# Substitutions in a nanobody against a hemerythrin-like protein

The target is a hemerythrin-like domain-containing protein from Bacteroidota, possibly a single domain of it: MNNPIHILLDEHAVLLKAVESSHMLQKVTDDTSYRNLLHDVILFFRNFTETYHHPKEEDFLYPLLRNRSENMNEKFIKEICDNHEDFKSLMADTENFYVSYNFKMLRSTFGAYLKLMKDHILRENTIVLSVAEQMLTQDELKSIAQHFKNLDEKNGEKEELIKNFKKISLQFA

The starting binder is a nanobody of 114 residues: DVQLQESGGGLVQAGGSLRLSCAASGSVDAIYMMGWWRQAPGKEREFVARINYKRKIKLADSVKGRFTISIDSAENTLALQMNRLKPEDTAVYYCFALAEDQYWGQGTQVTVSS

Structure prediction before any mutation:
């Protein structure tokens, strides 16, 4: 069985590596070079998180955990979902500063995105995915795994997003 | 870098008010968001309030209706007006700024006596 919790952990590892690589981009001092490289980087983060990763958690994982554990109480689940909305808002602001050539705010909002993304993923790894591994039944795990596969197949480009990010990341420095 | 300096903490009776200030210096034109967190002894640091560059405000549920956050952009000074204080509000209050990284002040003590 392809364990859906391991699928989410693997996607978290992709995101953490992308965050680490993007800190190298944040060191690029020439604003034009920075902006040119950033274009495909923000496309990666937006599409990977909003199309492939967060829907798996929000539509399939969190609803099952909300009913199972006091550690996943209403307040905590709201905080985690609010983080996903914060990332959407930060990305929207990043794109606005990208279009308007506001380099100081562009660097600032993308830097904030990276920091908050790292903190969020580490919190999910230690709390959310641990509870999921302890509380979900084998039948629930099989159902979630099928939903994850269907979502990835419906959208069809997750591996290409990862490949393209790795290609652009070679240009950082 | 951003440097943050809090002021305005102190001792107050329950039901009273305090106003905290946080002066920001350094790379202040790159700040996306500023806010306040607090930490009571033996507890995790807790979100209190934040305001972003568009003046969008979020308050923790525990302080809504009692606390007000504002920023004076001419002086890069963040304020937290705290009304109807309760003993449960006793904590060290930290100013934070969010830019490409997080920056924190050293904290200011607020003590609310019963």
């Amino acid at each position: 069985m392809n364990n859906p919790i391991h699928i989410l952990l693997d996607e978290h590892a992709v995101l953490l590596k992308a965050v680490e690589s993007s800190h190298m981009l944040q060191k690029v001092t020439d604003d034009t070079s920075y902006r040119n490289l950033l274009h495909d980087v923000i496309l990666f983060f937006r599409n990977f998180t909003e199309t492939y990763h967060h829907p798996k958690e929000e539509d399939f994982l969190y609803p099952l955990l909300r009913n199972r554990s006091e550690n996943m109480n209403e307040k905590f689940i709201k905080e985690i979902c609010d983080n996903h909305e914060d990332f959407k808002s930060l990305m929207a602001d990043t794109e606005n500063f990208y279009v308007s050539y506001n380099f100081k705010m562009l660097r600032s909002t993308f830097g904030a995105y990276l920091k908050l993304m790292k903190d969020h993923i580490l919190r999910e790894n230690t709390i959310v995915l641990s509870v999921a591994e302890q509380m979900l039944t084998q039948d629930e795990l099989k159902s979630i795994a099928q939903h994850f596969k269907n979502l990835d197949e419906k959208n069809g480009e997750k591996e290409e997003l990862i490949k393209n990010f790795k290609k652009i990341s070679l240009q950082f420095a | 870098d951003v440097q943050l300096q809090e002021s305005g903490g102190g001792l107050v009776q329950a039901g009273g008010s305090l106003r905290l200030s946080c002066a920001a210096s350094g790379s202040v034109d790159a700040i996306y968001m500023m806010g306040w967190w607090r930490q009571a002894p033996g507890k995790e640091r807790e979100f209190v309030a934040r305001i972003n560059y568009k003046r969008k405000i979020k308050l923790a549920d525990s302080v809504k209706g009692r606390f007000t956050i504002s920023i004076d952009s001419a002086e890069n000074t963040l304020a937290l007006q705290m009304n109807r204080l309760k003993p449960e509000d006793t904590a060290v209050y930290y100013c934070f700024a969010l830019a490409e990284d997080q920056y924190w002040g050293q904290g200011t003590q607020v003590t609310v006596s019963s």

The site is a helical surface with an acidic stretch (target Asp82, Asp86 and Asp93), a nonpolar patch (target Leu90, Phe97 and Met105) and basic residues (target Lys104 and Lys115). The nanobody meets it with all three binding loops, CDR1, CDR2 and CDR3. Residues are numbered sequentially along each chain, not by an antibody scheme. Every structure and binding outcome here is a computer prediction, not a measurement.

## 1. Y32N, Y53R, L98F and D101E

Binder Tyr32 and Tyr53 cover the nonpolar patch and hydrogen-bond to target Asp93. Binder Leu98 rests on target Ala112, and binder Asp101 grazes target Lys115. Is binding gained or reduced with Y32N, Y53R, L98F and D101E together?

Reduced, the prediction says, and the starting design remains the reference, the best design so far. The mutant has no reliable pose to inspect. Removing both tyrosine rings is a plausible cause, but the four substitutions cannot be separated.

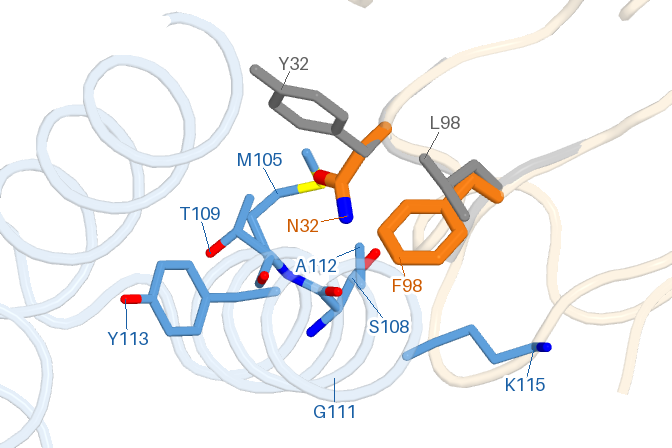
Y32N and L98F laid onto the earlier pose near target Met105, Thr109 and Ala112, with old side chains gray, new ones orange and target residues blue. Dashes in these pictures mark polar contacts in a single prediction; the text follows the consensus of the predictions, so the two can differ.

## 2. Y32W

In CDR1, Tyr32 lies against target Leu90, Asp93, Met105 and Thr109, hydrogen-bonding to the aspartate. Does Y32W compromise recognition of the target?

No, predicted recognition improves, and this mutant becomes the reference. Trp32 keeps the hydrogen bond and sits on target Ser89, Leu90 and Thr109. Elsewhere, binder Glu100 gains a hydrogen bond to target Gln26 and a backbone one to target Ser108, while binder Tyr53 leaves target Met105. The larger ring probably fits this surface better while still offering the aspartate a donor.

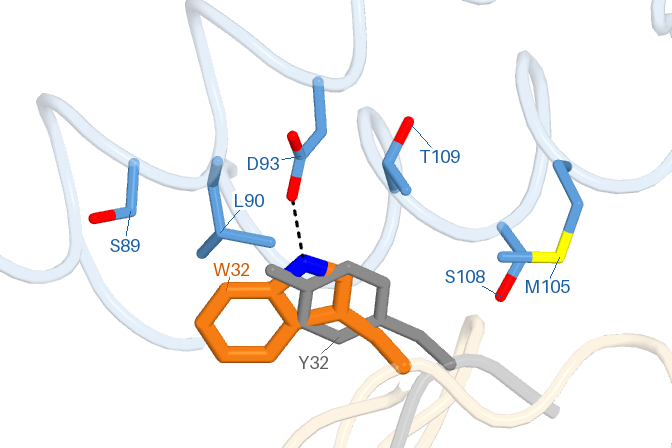
Y32W beside target Ser89, Leu90, Asp93 and Thr109.

## 3. K58R

Lys58, in CDR2, forms a salt bridge with target Asp82. Can you tell whether K58R tends to improve or spoil binding?

It seems to do neither in the prediction, so the reference keeps lysine. Arg58 lies against target Asp82 and bridges to both it and target Asp86. The added bridge brings no evident benefit, perhaps because either positive side chain serves this acidic stretch.

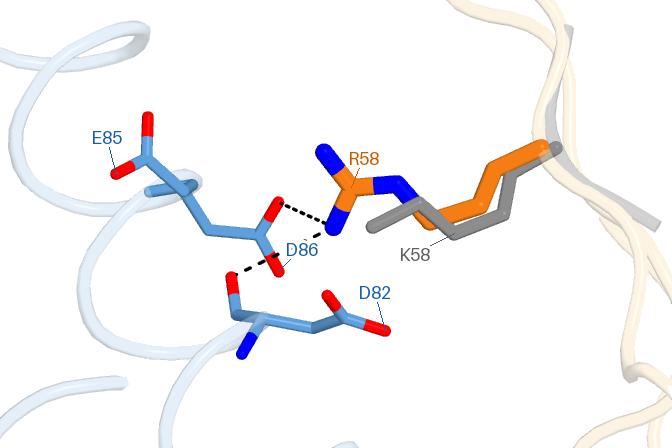
K58R with target Asp82, Glu85 and Asp86.

## 4. E100M

In CDR3, Glu100 has its hydrogen bond to target Gln26 and its backbone bond to target Ser108. What consequence does E100M have for binding?

Predicted binding becomes weaker, and glutamate stays. The mutant cannot be placed with confidence, so any reason is tentative. Methionine has similar reach but no charge, which suggests that the carboxylate matters.

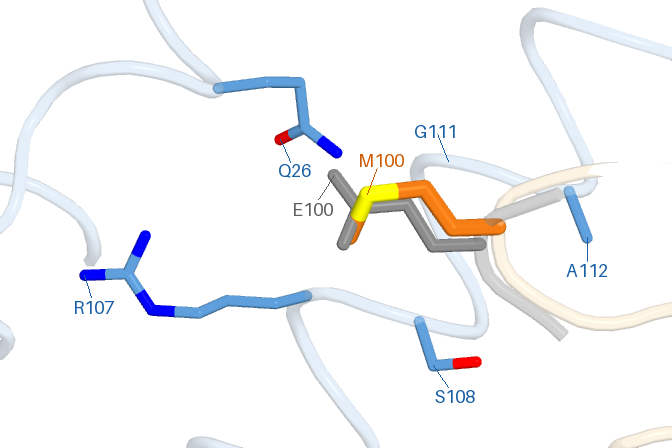
E100M near target Gln26, Arg107 and Ser108.

## 5. D101G

The next binder residue, Asp101, only brushes target Lys115. Is binding gained or reduced with D101G?

Reduced in the model, so the substitution is dropped. Gly101 makes no lasting contact, binder Trp32 loses target Thr109, and binder Glu100 loses its bond to target Gln26. Glycine may loosen the loop as well as removing a negative charge near a lysine.

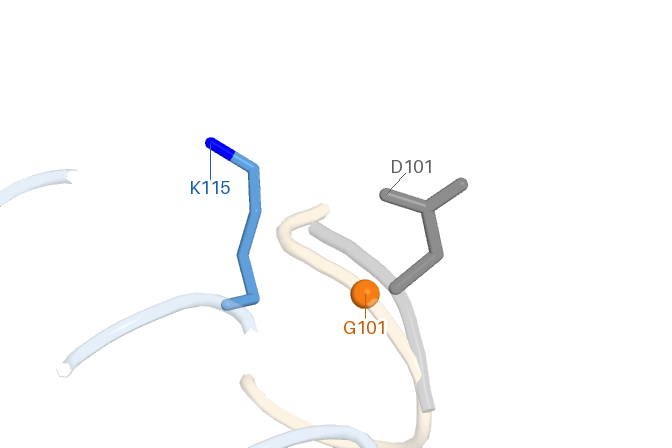
D101G with target Lys115.

## 6. A99Y

Ala99, also in CDR3, makes glancing contact with target Ser108 and Ala112. Does A99Y compromise recognition?

Yes, recognition is predicted to suffer, and the reference stands. Tyr99 presses on target Ser108 and forms a backbone-to-backbone hydrogen bond with target Ala112. However, binder Asp29 and Ala30 lose their packing against target Lys104, and the aspartate's salt bridge goes too. The bulky ring seems to buy local contact at the expense of CDR1.

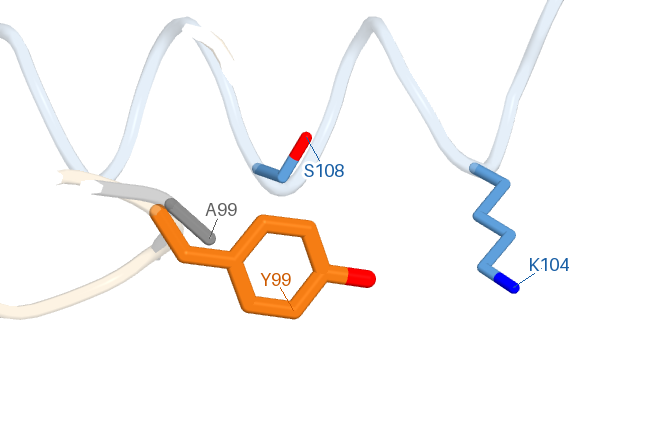
A99Y with target Lys104 and Ser108.

## 7. Y53Q

In CDR2, Tyr53 lies against target Asp93 and Phe97 and hydrogen-bonds to the aspartate. Would you say Y53Q tends to improve or spoil binding?

It tends to spoil predicted binding and is not kept. No trustworthy pose emerges. Glutamine can donate a hydrogen bond, so the likelier loss is the flat aromatic surface that meets target Phe97.

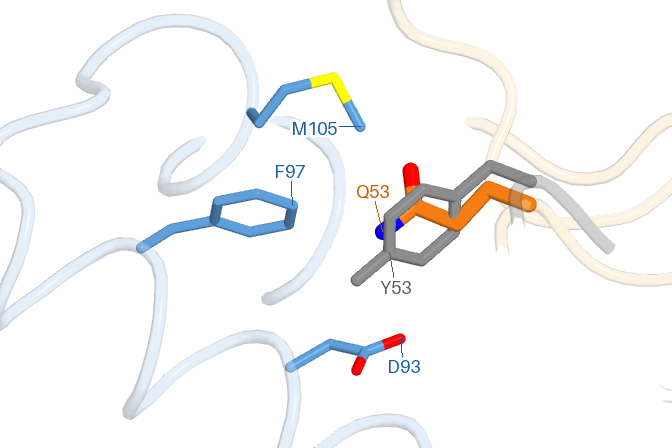
Y53Q beside target Asp93, Phe97 and Met105.

## 8. R50Y

Arg50, in CDR2, forms a salt bridge with target Asp86. What does R50Y do to binding?

Computed binding becomes much weaker, with no dependable pose, and arginine stays. Tyrosine cannot supply a positive charge, so the result suggests that this ion pair is an important anchor.

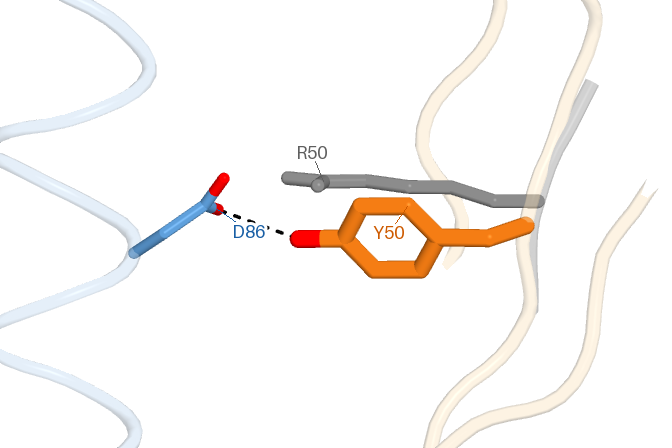
R50Y with target Asp86.

## 9. Q102K

In the reference, Gln102 of CDR3 lies along target Lys115 and hydrogen-bonds to target Asp119. Is binding gained or reduced with Q102K?

Gained, by a large predicted margin, and the reference now carries Y32W and Q102K. Lys102 still lies along target Lys115 but makes a salt bridge with target Asp119. Turning a neutral hydrogen bond into a charge pair apparently outweighs both the neighboring positive charge and the loss of the bond between binder Glu100 and target Gln26.

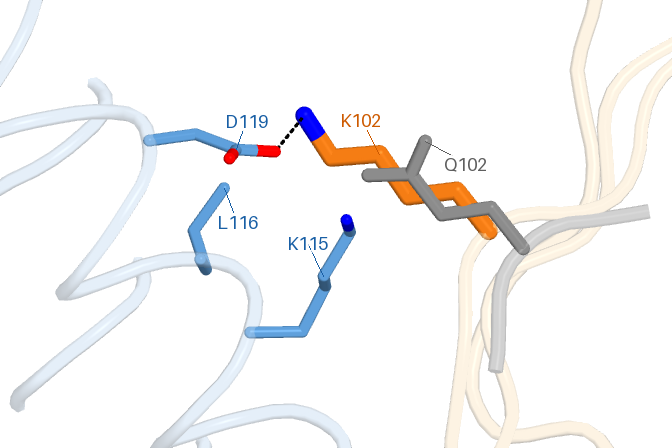
Q102K beside target Lys115, Leu116 and Asp119.

## 10. E100T

Binder Glu100 is now left with its backbone hydrogen bond to target Ser108. Does E100T compromise recognition?

Yes, severely in the prediction, so the reference is unchanged. Thr100 keeps the same backbone bond, and the contacts do not explain the drop. Glutamate may offer longer-range attraction to basic residues such as target Arg107, which both threonine and methionine would forfeit.

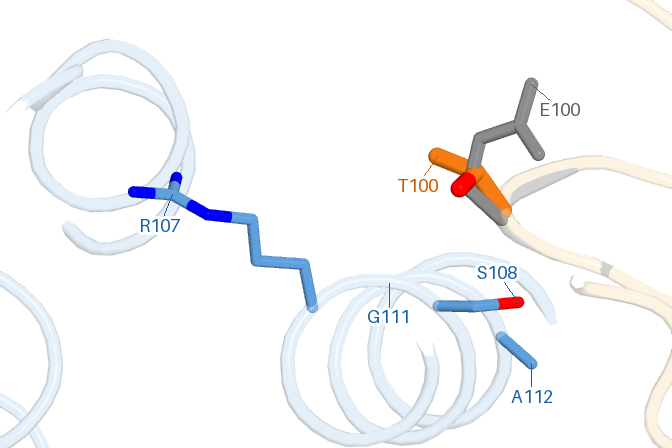
E100T near target Arg107, Ser108, Gly111 and Ala112.

## 11. W32L

Binder Trp32 covers target Ser89, Leu90 and Thr109 and hydrogen-bonds to target Asp93. Do you expect W32L to improve or spoil binding?

It spoils modelled binding badly, and tryptophan stays. Leu32 shifts toward target Met105 and Ser108, keeping target Thr109, while binder Tyr53 regains target Met105. The hydrogen bond is gone. Nonpolar character alone seems insufficient, since tyrosine and tryptophan both bring a ring and a donor.

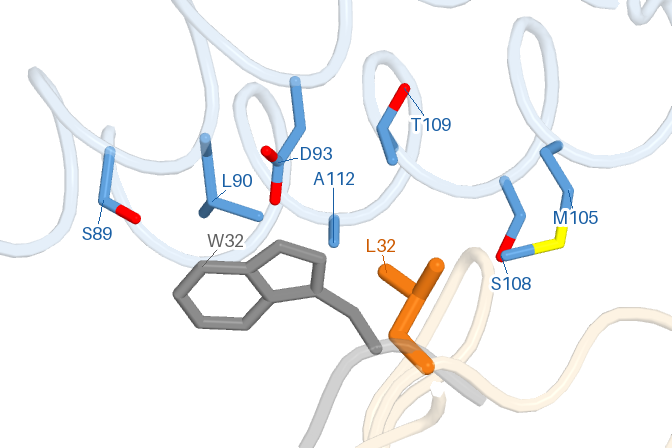
W32L among target Leu90, Asp93, Met105, Ser108 and Thr109.

## 12. Y53W, K54N, I57T and A99S

In CDR2, Tyr53 meets target Asp93 and Phe97, Lys54 forms a salt bridge with that same aspartate, and Ile57 has no stable contact. Binder Ala99 skims target Ser108, Gly111 and Ala112. What consequence do Y53W, K54N, I57T and A99S have together?

Predicted binding becomes stronger, and all four enter the reference. Trp53 retains the tyrosine's contacts, including the hydrogen bond, and adds target Met105. On the binder, Asn54 gives up the salt bridge, Thr57 stays clear of the target, and Ser99 skims the same residues as alanine did.

Binder Asp101 now settles against target Lys115, while binder Trp32 loses target Thr109 and binder Glu100 loses its backbone bond to target Ser108. Broader coverage of the nonpolar patch could explain the gain, but no single substitution can be credited.

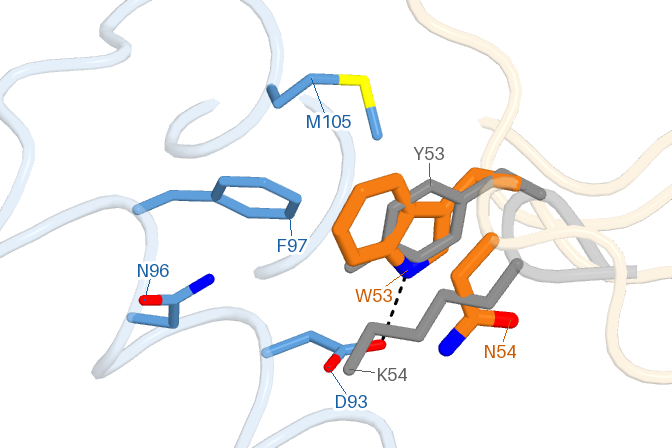
Y53W and K54N with target Asp93, Asn96, Phe97 and Met105.

## 13. W32Y, W53Y, S99A and K102Q

Binder Trp32 and Trp53 both hydrogen-bond to target Asp93 from the nonpolar patch. Binder Ser99 sits lightly by target Ala112, and binder Lys102 pairs with target Asp119. Is binding gained or reduced when W32Y, W53Y, S99A and K102Q restore the starting residues?

Greatly reduced, by prediction, and the reference holds. Tyr32 bonds to target Asp93, but Tyr53 only packs there. Ala99 gains a backbone bond with target Ala112, Gln102 lacks the salt bridge, and binder Asp101 loses its packing on target Lys115. The drop agrees with the earlier single substitutions at 32 and 102, though each position's share is unknown.

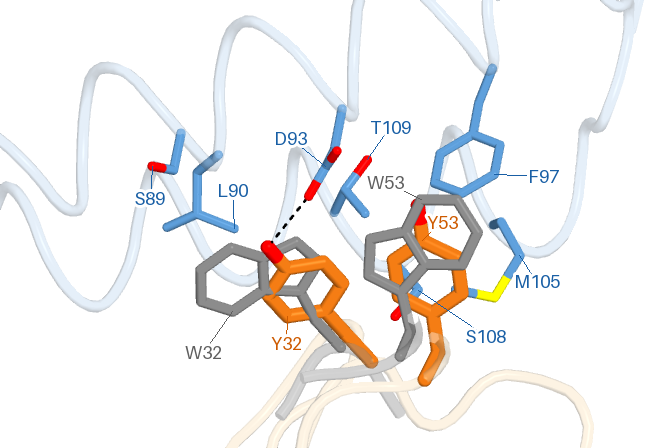
W32Y and W53Y near target Leu90, Asp93, Phe97 and Met105.

## 14. E100Y

Binder Glu100 now only grazes target Ser108, Gly111, Ala112 and Lys115. Does E100Y compromise recognition?

Yes, predicted recognition falls sharply, and glutamate is retained. Tyr100 does settle against target Gln26 and Gly111, yet that contact fails to compensate. Methionine, threonine and tyrosine differ in shape and all fare worse, so the missing negative charge is the simplest shared explanation.

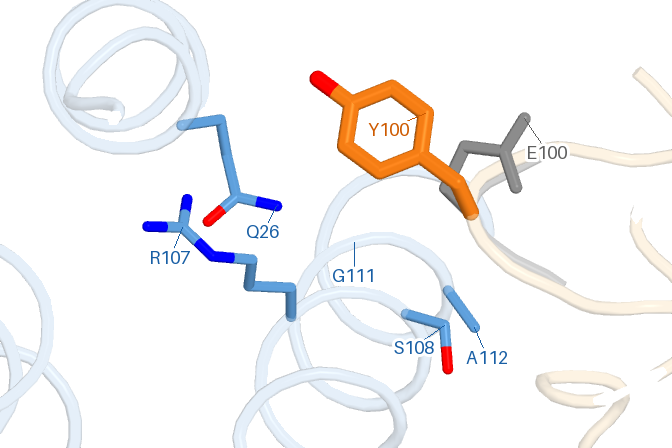
E100Y near target Gln26, Arg107 and Gly111.

## 15. K58H, L98G, S99V and D101S

Binder Lys58 bridges to target Asp82, close to the like charge of target Lys78. In CDR3, Leu98 rests on target Ala112 and Leu116, Ser99 brushes the surface around that alanine, and Asp101 forms a salt bridge with target Lys115. Would K58H, L98G, S99V and D101S tend to improve or spoil binding?

They are predicted to spoil it greatly, and none is kept. Without a reliable pose, we can only infer that giving up both charge pairs and a nonpolar contact is too costly; the valine may also contribute.

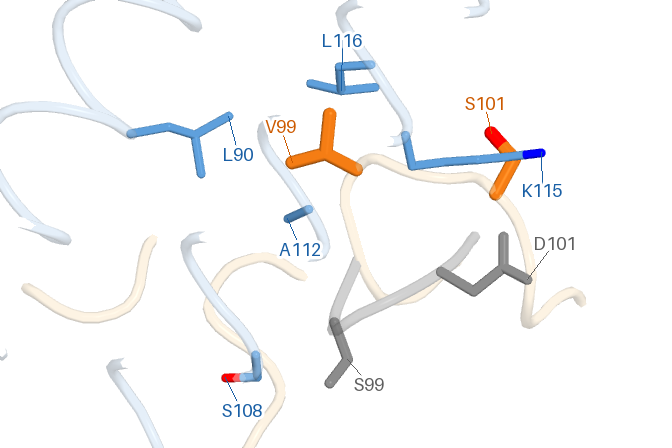
S99V and D101S laid onto the earlier pose near target Ser108, Ala112 and Lys115.

## 16. A30G, W32Y, W53F and K102Y

Ala30, in CDR1, touches target Lys104 and makes a backbone hydrogen bond to target Ser108. Binder Trp32 and Trp53 bond to target Asp93, and binder Lys102 bridges to target Asp119. What happens to binding with A30G, W32Y, W53F and K102Y?

It becomes far weaker in the model, leaving the reference in place. Gly30 keeps only the backbone bond. Tyr32 still bonds to target Asp93, whereas Phe53 packs without a donor. Tyr102 lies on target Lys115 with no salt bridge, and binder Asp101 stops packing against that lysine. Much of the packing survives, which hints that the lost polar interactions matter, though none is isolated here.

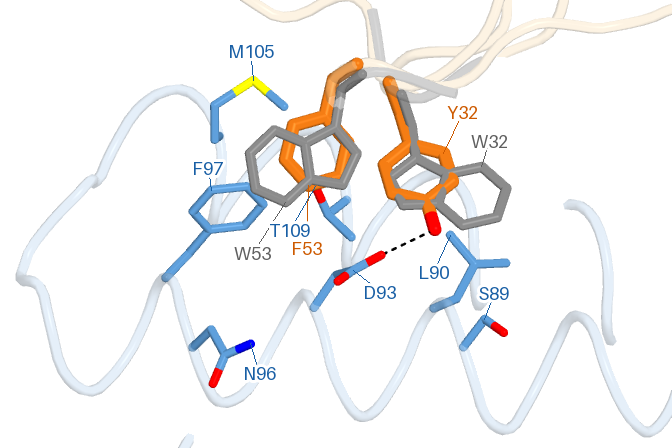
W32Y and W53F beside target Leu90, Asp93, Phe97 and Met105.

## 17. A30M

Binder Ala30 sits against target Lys104, with its backbone bond to target Ser108. Is binding gained or reduced with A30M alone?

Reduced, according to the prediction, so alanine stays. Met30 keeps both interactions and adds packing on target Ser108, but binder Asp29 no longer packs against target Lys104. The longer side chain may crowd its neighbor.

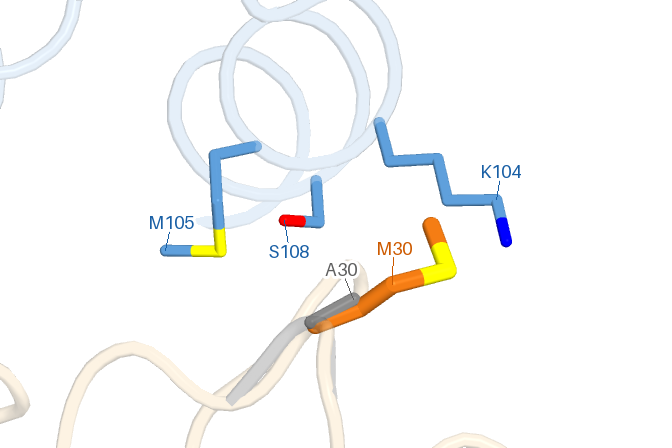
A30M with target Lys104, Met105 and Ser108.

## 18. I31D, W32Y, R50Y and S99A

In CDR1, Ile31 just reaches target Met105, and Trp32 engages target Ser89, Leu90 and Asp93. Binder Arg50 pairs with target Asp86, and binder Ser99 skims target Ser108, Gly111 and Ala112. Do I31D, W32Y, R50Y and S99A compromise recognition?

Yes, predicted recognition is heavily compromised, and the mutant is set aside. It has no credible pose. R50Y was very damaging alone and may account for much of this, while a new charge beside the nonpolar patch could add to the cost.

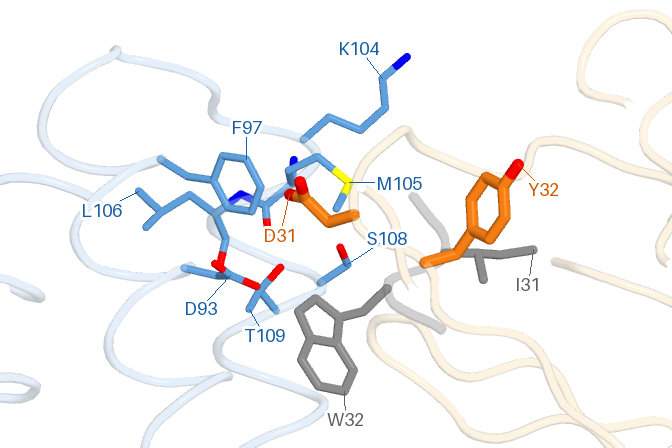
W32Y and I31D laid onto the earlier pose near target Asp93, Phe97 and Met105.

## What this target wants from a binder

The best design overall is mutant 12, which carries Y32W, Y53W, K54N, I57T, A99S and Q102K. It is predicted to bind far better than the starting design, and its interface is modelled with confidence.

Its sequence is: DVQLQESGGGLVQAGGSLRLSCAASGSVDAIWMMGWWRQAPGKEREFVARINWNRKTKLADSVKGRFTISIDSAENTLALQMNRLKPEDTAVYYCFALSEDKYWGQGTQVTVSS

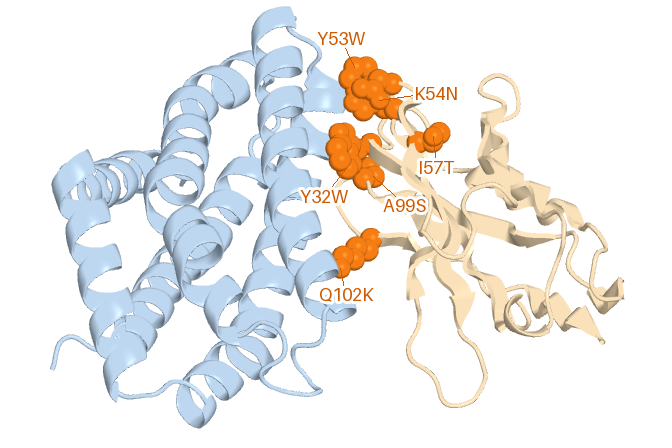
The whole final complex, with the target pale blue, the binder pale orange and side chains that differ from the start as orange spheres.

The predictions favor aromatic side chains that can donate a hydrogen bond at binder positions 32 and 53, covering target Leu90, Phe97 and Met105 while bonding to target Asp93. Tryptophan's advantage is shown directly at 32, but only within a group of substitutions at 53.

Around those rings, they favor complementary charges. Binder Arg50 pairs with target Asp86, binder Lys102 with target Asp119, and either lysine or arginine at 58 with target Asp82. Binder Asp29, Asp101 and framework Glu46 meet target Lys104, Lys115 and Lys75 respectively, although positions 29 and 46 are untested. Glutamate is preferred at 100 despite its sparse contacts, and binder Leu98 supplies nonpolar contact with target Ala112 and Leu116.

The predictions argue against bulky side chains at 30 and 99, removing the rings at 32 and 53, and neutralizing 50, 100, 101 or 102. An added contact need not improve predicted binding, so judge each substitution by what happens across the whole interface.